# Side-chain preferences of a nanobody against ribosomal protein bS6

The target is bS6, a protein of the small subunit of the bacterial ribosome. The site considered here spans the face of a β-sheet, a neighbouring helix and a loop, and mixes exposed hydrophobic side chains with charged ones.

Target sequence: MRRYEVMLILPAEADESVIGQAVERITKVVAEGGGAVGNIDRWGRKRLAFEIAKQNEGYYVVVDFAAEPTVITELERTLHLADEVLRFKVVVKGAAA

Starting nanobody sequence: EVQLVESGGGVVQPGGSLRLSCAASGFIESIGEMYWYRQAAGIERELIASITTFGFAYYVDSVKGRFTISRDNSENTMYLQMNSLRAEDTGLYYCASDDASVLTFDPEDFYWGQGTLVTVSS

A model of the two together, with the target as the first chain:
């Protein structure tokens, strides 16, 4: 079990329903893999450093979670298929490199 | 420090193929997602493909179906297989990487290679 963060970029105009849907995708995959979601930090609207899907801004959300490393592949697959997720990045936090 | 070195560029006919390589060295544990960018003359660099440390690949529409990104973590090397090349694919191709421990997509924070030139002409 390791600690992770995932940063999501959602459409800049994402509302609570869209944000909730994206977070729920993470929660479901993590929980099915025996992990747990922790803090959910909304960074809000930010300019993109490069154009994604012809957009110059996005809504950033960072979610802390604990999971087995094998869960990360399924999480990335799920987020890749999610229409509301423009971009994401998973980073490892904690002891394991 | 991380060093990225591209190779495999050259001159090819329309419809042809090339395979680019990006060899990483130095503090390879810092290498996160890896990227291919290209820059045609007079145009800003544009992202064309990326691949996560876990192997998920992303492509812009203009190359989807023609280009395949891959990485071999045991060799610390990323590849770009370019098929069905067109004249508009001509440009300088850059390898880039973010830092595996930092939450950012800002290209100013990436590690960058020097570029390898691809020319598609008859």
């Amino acid at each position: 079990m390791r600690r992770y963060e995932v940063m999501l970029i959602l459409p800049a105009e994402a509302d609570e329903s869209v944000i909730g849907q994206a977070v729920e995708r993470i929660t479901k995959v993590v929980a099915e893999g025996g992990g747990a979601v922790g803090n959910i930090d909304r960074w809000g609207r930010k300019r993109l450093a490069f154009e994604i899907a012809k957009q110059n801004e996005g809504y950033y959300v960072v979610v802390d979670f604990a999971a087995e490393p094998t869960v990360i592949t399924e999480l990335e697959r799920t987020l890749h298929l999610a229409d509301e997720v423009l971009r994401f990045k998973v980073v490892v936090k904690g002891a394991a490199a | 420090e991380v060093q990225l070195v591209e190779s495999g560029g050259g001159v090819v006919q329309p419809g042809g193929s090339l395979r680019l390589s990006c060899a990483a060295s130095g503090f390879i544990e810092s290498i996160g997602e890896m990227y291919w960018y290209r820059q045609a003359a007079g145009i800003e660099r544009e992202l064309i493909a990326s691949i996560t440390t876990f192997g998920f690949a992303y492509y812009v529409d203009s190359v989807k179906g023609r280009f395949t990104i891959s990485r071999d973590n045991s060799e610390n090397t990323m590849y770009l297989q370019m098929n069905s090349l067109r004249a508009e694919d001509t440009g300088l191709y850059y390898c880039a990487s973010d830092d595996a421990s930092v939450l950012t997509f800002d290209p100013e924070d990436f590690y960058w290679g020097q570029g390898t030139l691809v020319t598609v002409s008859s």

Numbering is sequential along each chain rather than by an antibody scheme. All structures and effects on binding described here come from computation, not experiment.

In the starting model, the nanobody's CDR3 lays L103 and F105 on the target's sheet and pairs D98 with target K89, while F54 and F56 of CDR2 rest on the helix. Each mutant is made from, and compared with, the best design so far, called the incumbent.

## CDR3 and the edge of the helix

The first mutant combines D106V and P107L in CDR3, and its predicted binding is weaker. In the incumbent, P107 rests against target F50, while D106 only grazes target A49. The mutant cannot be placed on the target with confidence, so its contacts are unknown. Proline may help hold the loop in shape, but the effects of the two swaps cannot be separated.

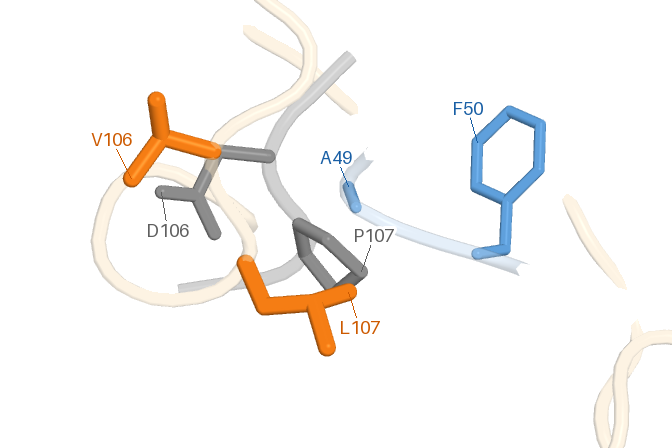
D106V and P107L beside target A49 and F50, with old side chains in gray, new ones in orange and target residues in blue. The close-ups each come from a single predicted structure, whose polar contacts are dashed; the description keeps to bonds found in a majority of the models.

Pairing F54S in CDR2 with T104D in CDR3 leaves predicted binding about the same. Position 54 trades packing on target I72 and E76 for a hydrogen bond to E76. Position 104, previously just brushing target M7 and K89, gains a backbone hydrogen bond to K89. The polar gains may offset the lost packing, and neither swap is kept.

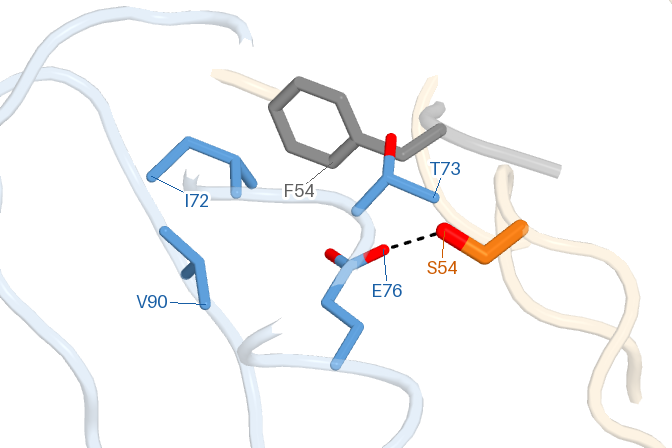
F54S with target I72, T73, E76 and V90.

The CDR3 swaps L103A and D106L are predicted to destabilize the complex. L103 normally covers target E5, M7, V62 and V91 on the sheet, whereas D106 has little contact to lose. No reliable pose emerges, but alanine is probably too short to cover this largely hydrophobic patch.

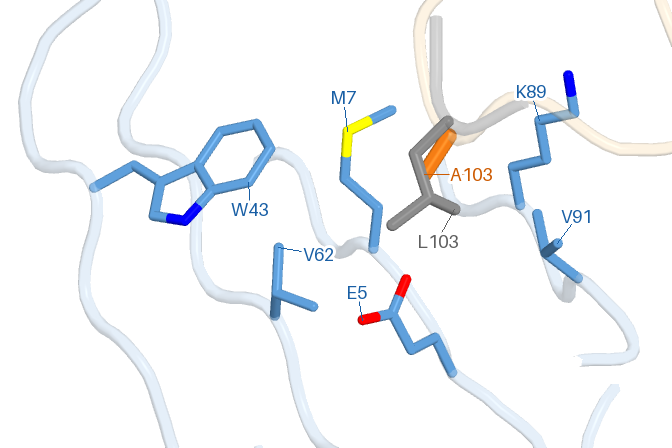
L103A with target E5, M7, W43, V62, K89 and V91.

With F54L and L103D, the modelled interaction gets weaker. The swaps replace the ring lying on target I72 and E76 and the leucine lying on the sheet, and the resulting placement is uncertain. Aspartate at 103 is a plausible cause, since it would bring a negative charge among hydrophobic residues and close to target E5.

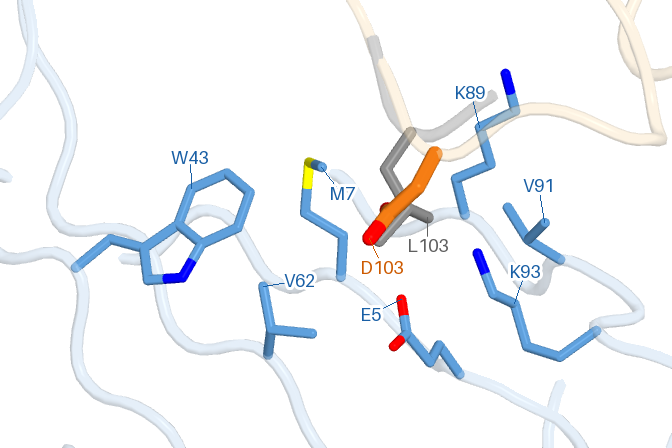
L103D among target residues including E5, M7, V62 and V91.

## Between the helix and the sheet

E33Y in CDR1, together with F54D in CDR2, makes predicted binding much stronger. E33 scarcely reaches target R87, but Y33 packs against target F88 and K89 and hydrogen bonds to E76 and the backbone of V90. Its ring and hydroxyl thus link sheet and helix. D54 gives up target I72, lies against T73 and E76, and hydrogen bonds to T73, although its charge sits near the like charge of E76.

Elsewhere, binder T52 gains packing on target F88, binder D98 gains packing on K89, and the backbone of binder A57 bonds to H80. The benefit may therefore be spread across the interface. Both swaps pass into the new incumbent.

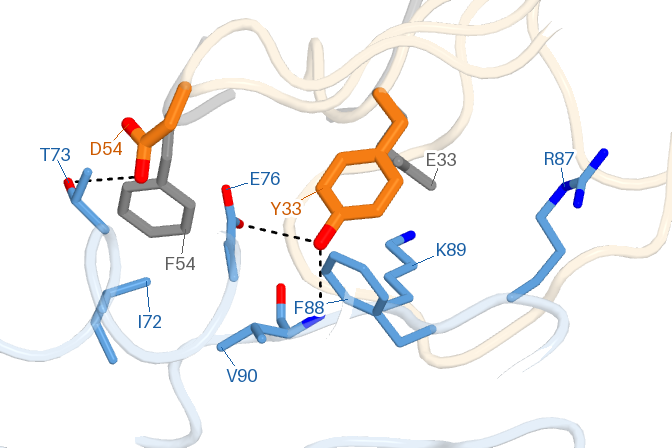
E33Y and F54D with target I72, T73, E76, R87, F88, K89 and V90.

Introducing T52N and Y58S into CDR2 is expected to hurt greatly. T52 hydrogen bonds to target E76 and touches F88, while Y58 lies across target H80, R87 and F88. The mutant has no dependable pose. Serine presumably cannot replace the broad tyrosine ring, and asparagine may not reproduce threonine's compact pairing of hydroxyl and methyl groups.

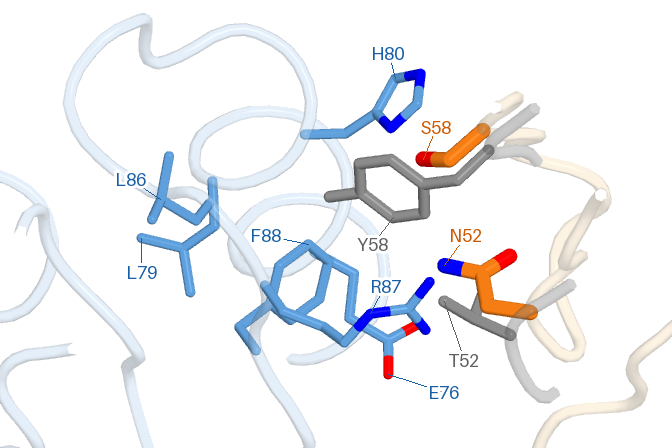
T52N and Y58S near target E76, H80, R87 and F88.

A mutant carrying Y33K and Y58H has far weaker predicted binding. It loses both tyrosines that flank target F88, and its position on the target is unresolved. Lysine would put a positive charge near target K89, while histidine offers less surface to H80 and R87. Either could contribute.

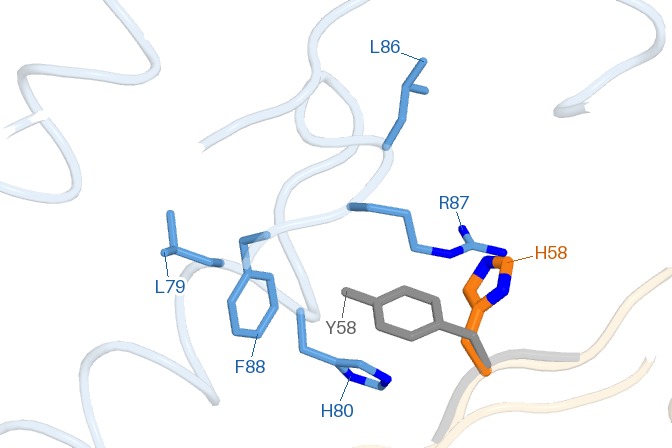
Y58H laid onto the earlier design's pose, with target L79, H80, L86, R87 and F88.

Together, F56S in CDR2 and F105W in CDR3 are predicted to destabilize the complex severely. F56 covers target E76, R77 and H80, and F105 nestles among target M7, I9, F50, R87, F88 and K89. Without a trustworthy model of the mutant, the explanation is tentative: serine may leave the helix uncovered, and tryptophan may crowd a pocket that accommodates phenylalanine.

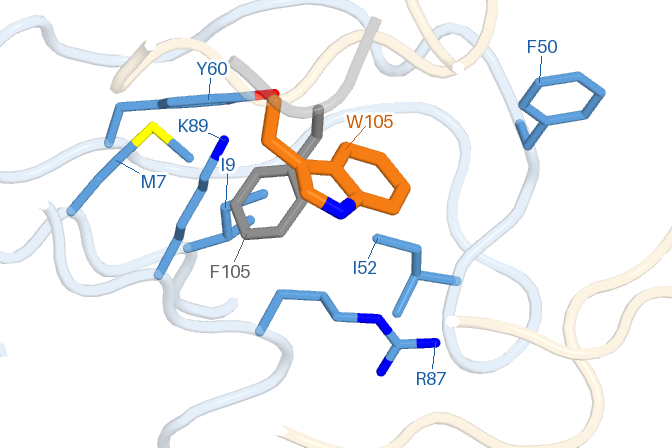
F105W among target residues including M7, I9, F50, R87 and K89.

When Y33E restores the original glutamate alongside A57S in CDR2, the modelled interaction gets weaker. E33 forms a salt bridge with target R87 in place of the tyrosine's contacts with E76, F88, K89 and V90. S57 loses the backbone bond to target H80, and binder T52 lets go of E76 and F88. Binder D54 switches its hydrogen bond from T73 to H80, while binder Y35 picks up F50 and R87. The nanobody appears to shift, and its new contacts seem not to repay the losses.

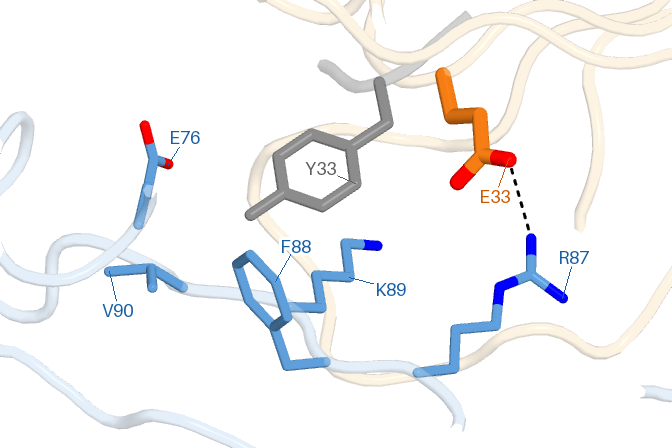
Y33E with target E76, R87, F88, K89 and V90.

## The sheet face and its margins

On its own, the CDR3 swap D98S makes predicted binding much weaker. D98 packs against target K89 and forms a salt bridge with it, which a short, neutral serine cannot do. Although the mutant cannot be positioned reliably, this single swap ties the loss to position 98 and suggests that the charge pair is an anchor.

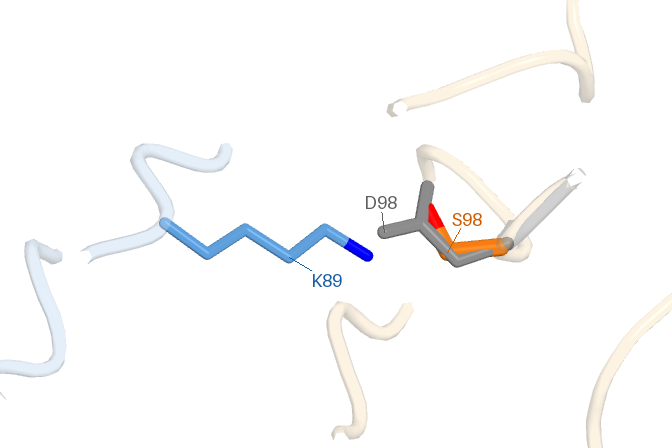
D98S laid onto the earlier design's pose beside target K89.

S50G in CDR2 and F105S in CDR3 are expected to hurt substantially. S50 makes only glancing contact with target R87, whereas F105 fills the pocket around target M7, I9 and F50. No convincing pose is found. Emptying that pocket is the likelier cause, though glycine could also loosen CDR2.

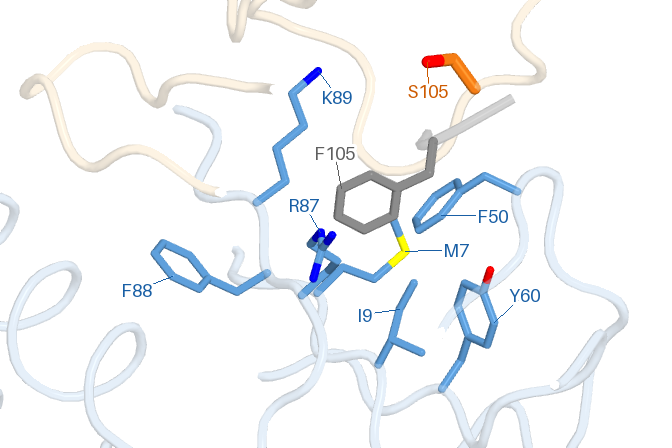
F105S laid onto the earlier design's pose, with target M7, I9, F50, Y60, R87, F88 and K89.

The combination of D54E in CDR2 and V102A in CDR3 is predicted to stabilize the complex. E54 keeps the hydrogen bond to target T73 and the packing on T73 and E76, and now reaches I72. Its extra methylene may also let the carboxylate avoid that of E76. Binder F56 gains contact with T73. A102 retains valine's bond to target K89, which uses the backbone and needs no large side chain. The contact changes point toward position 54 without isolating it, and both swaps are carried forward.

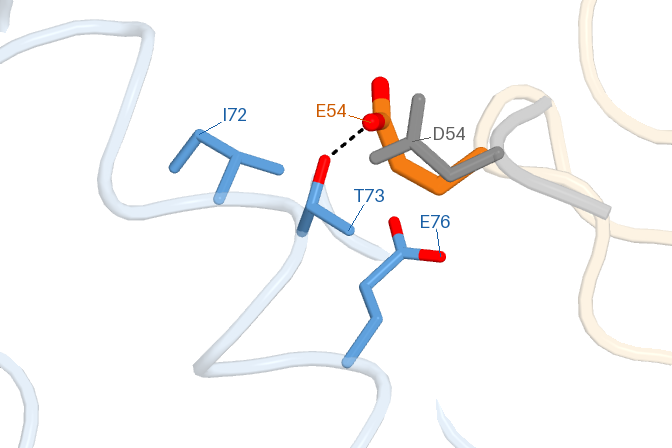
D54E beside target I72, T73 and E76.

With Y33D and D98R, the modelled interaction becomes far weaker. In the incumbent, Y33 lies against target K89 and bonds to the backbone of V90, while D98 pairs with K89. The mutant's contacts cannot be established. Arginine would turn attraction to the lysine into repulsion, and aspartate at 33 would remove the ring beside it.

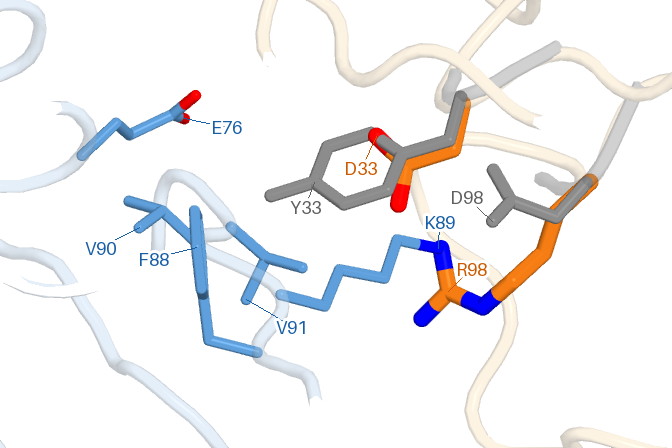
Y33D and D98R laid onto the earlier design's pose, with target E76, F88, K89, V90 and V91.

The single CDR3 swap T104L gives stronger predicted binding. Threonine only skims target M7 and K89, whereas leucine packs against M7, W43 and Y60. The larger nonpolar side chain probably buries more of this methionine and aromatic surface, extending the area covered by binder L103 and F105. L104 joins the incumbent.

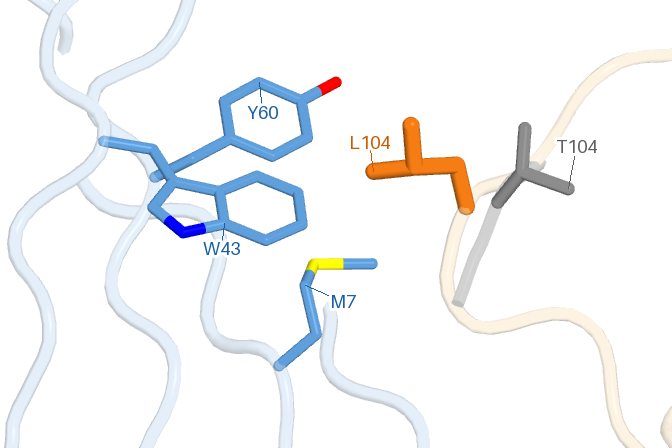
T104L with target M7, W43 and Y60.

## CDR2 along the helix

Y58W leaves the modelled interaction essentially unchanged. Tryptophan keeps tyrosine's packing on target H80 and R87 and adds F88, but binder Y33 loses its hydrogen bond to E76. The position seems to tolerate a larger ring without net benefit, and the incumbent retains Y58.

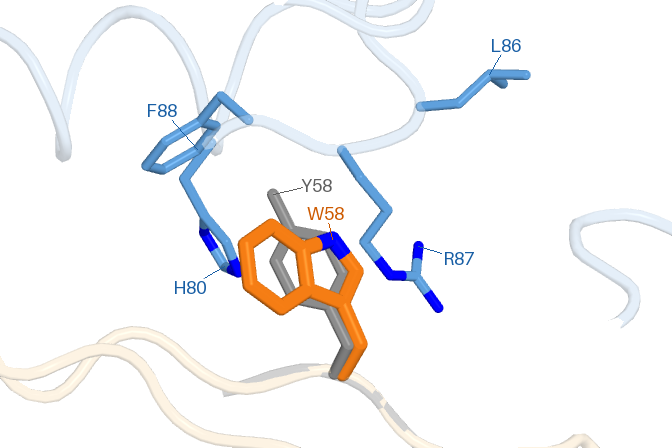
Y58W with target H80, L86, R87 and F88.

Combining E54H with F56W is expected to hurt. H54 still touches target I72 and E76, but hydrogen bonds to E76 instead of T73. W56 preserves contact with target E76, R77 and H80, yet it too leaves T73, and binder Y33 loses its bond to E76. The bulkier pair may fit less closely along the helix.

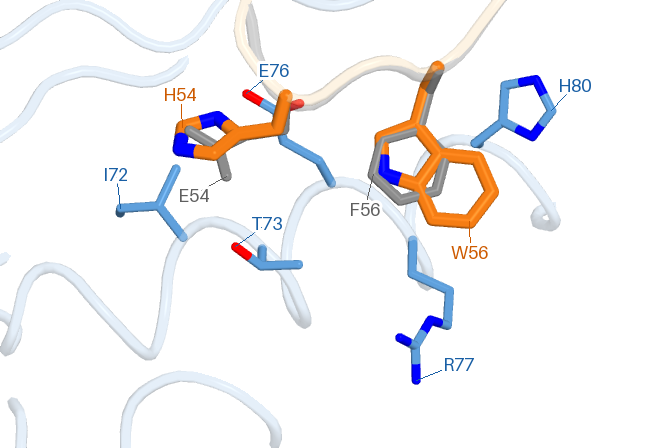
E54H and F56W with target I72, T73, E76, R77 and H80.

For F56M with A57L, predicted binding is much weaker. Methionine holds on to target E76 and H80 but loses the ring's contacts with T73 and R77. L57 merely brushes target H80, where alanine makes a backbone hydrogen bond. The losses spread: binder Y58 parts from H80, L104 from M7, and F105 from R87. A poor fit in CDR2 may therefore unsettle CDR3 as well.

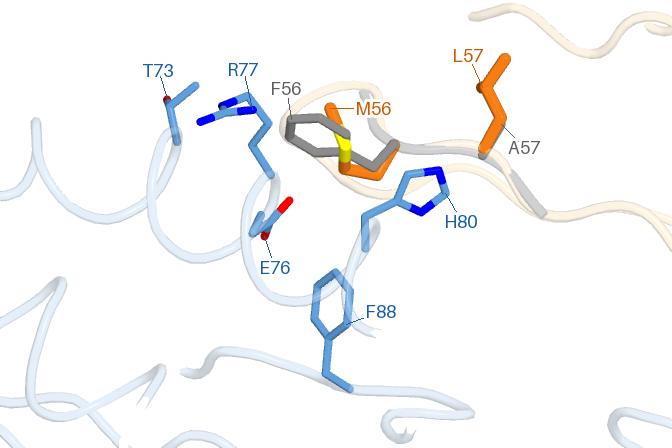
F56M and A57L with target T73, E76, R77, H80 and F88.

F56M paired with Y58N is predicted to destabilize the complex markedly. Here methionine retains target E76, R77 and H80, losing only T73, while N58 hardly reaches H80 and leaves R87 uncovered. The hydrogen bonds from binder Y33 to E76 and from binder E54 to T73 disappear, as does the packing of framework L47 on target F50. New contacts from binder T52 to E76 and from P107 to F50 apparently do not compensate. Since F56M is never tested alone, its share of the loss is uncertain.

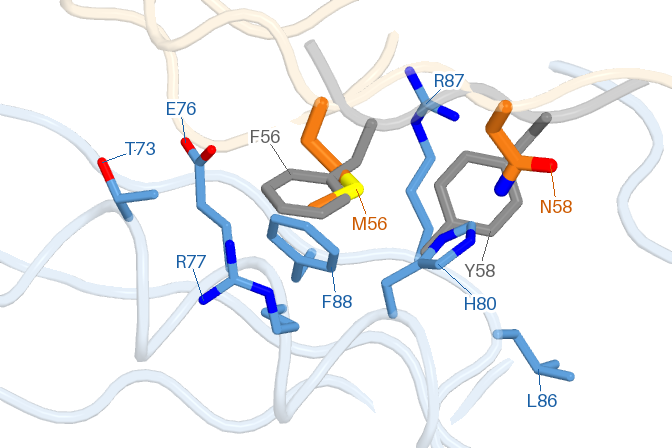
F56M and Y58N near target T73, E76, R77, H80 and R87.

The swaps T52V and F56K make the modelled interaction far weaker. T52 bonds to target E76 and packs against F88, while F56 spans target T73, E76, R77 and H80. The mutant yields no well-defined pose. Valine matches threonine's shape but lacks its hydroxyl, and lysine would replace a flat ring with a positive charge near R77, so either may be responsible.

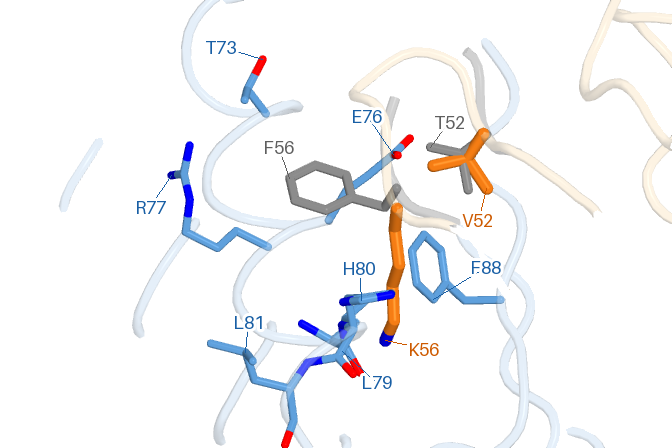
T52V and F56K laid onto the earlier design's pose, near target T73, E76, R77, H80 and F88.

## The interface as a whole

The best design differs from the start by E33Y, F54E, V102A and T104L. Its predicted binding is much stronger than that of the starting nanobody, and its interface is modelled with confidence.

Final nanobody sequence: EVQLVESGGGVVQPGGSLRLSCAASGFIESIGYMYWYRQAAGIERELIASITTEGFAYYVDSVKGRFTISRDNSENTMYLQMNSLRAEDTGLYYCASDDASALLFDPEDFYWGQGTLVTVSS

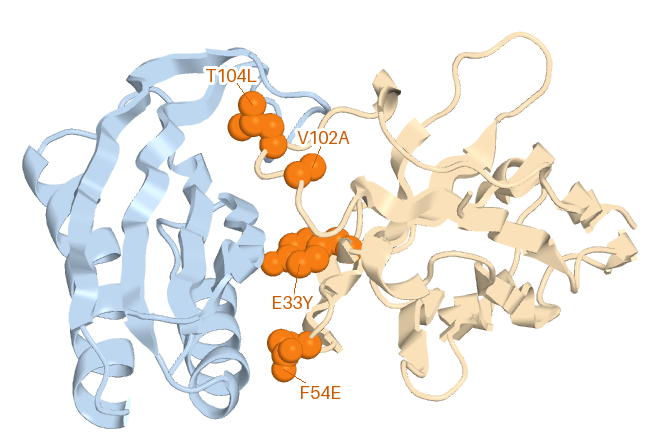
The whole final complex, with the target in pale blue, the nanobody in pale orange and side chains that differ from the start as orange spheres.

On the sheet, the predictions favor a hydrophobic stretch of CDR3: L103 over target M7, V62 and V91, L104 against M7, W43 and Y60, and F105 among M7, I9 and F50. They also favor surrounding target K89 with an acidic residue at binder position 98 and backbone hydrogen bonds from positions 99 and 102, with alanine sufficient at 102. The evidence is most direct for D98 and L104, each tested by a single swap.

Between sheet and helix, the favored binder has a tyrosine at 33 that both packs and hydrogen bonds, and a threonine at 52 whose hydroxyl can meet target E76. Along the helix, it has glutamate at 54 reaching target T73, phenylalanine at 56, alanine at 57 with its backbone bonded to target H80, and tyrosine or tryptophan at 58. These preferences rest mostly on paired swaps and are less certain individually.

The predictions argue against shrinking the binder's large side chains at 33, 56, 58, 103 and 105, placing charges at 33, 56 or 103, and removing or reversing the charge at 98. Extra bulk is no general remedy, since mutants with tryptophan at 56 or 105, or leucine at 57, all have weaker predicted binding. A larger side chain appears most useful where it reaches uncovered hydrophobic surface while leaving the neighbouring hydrogen bonds intact.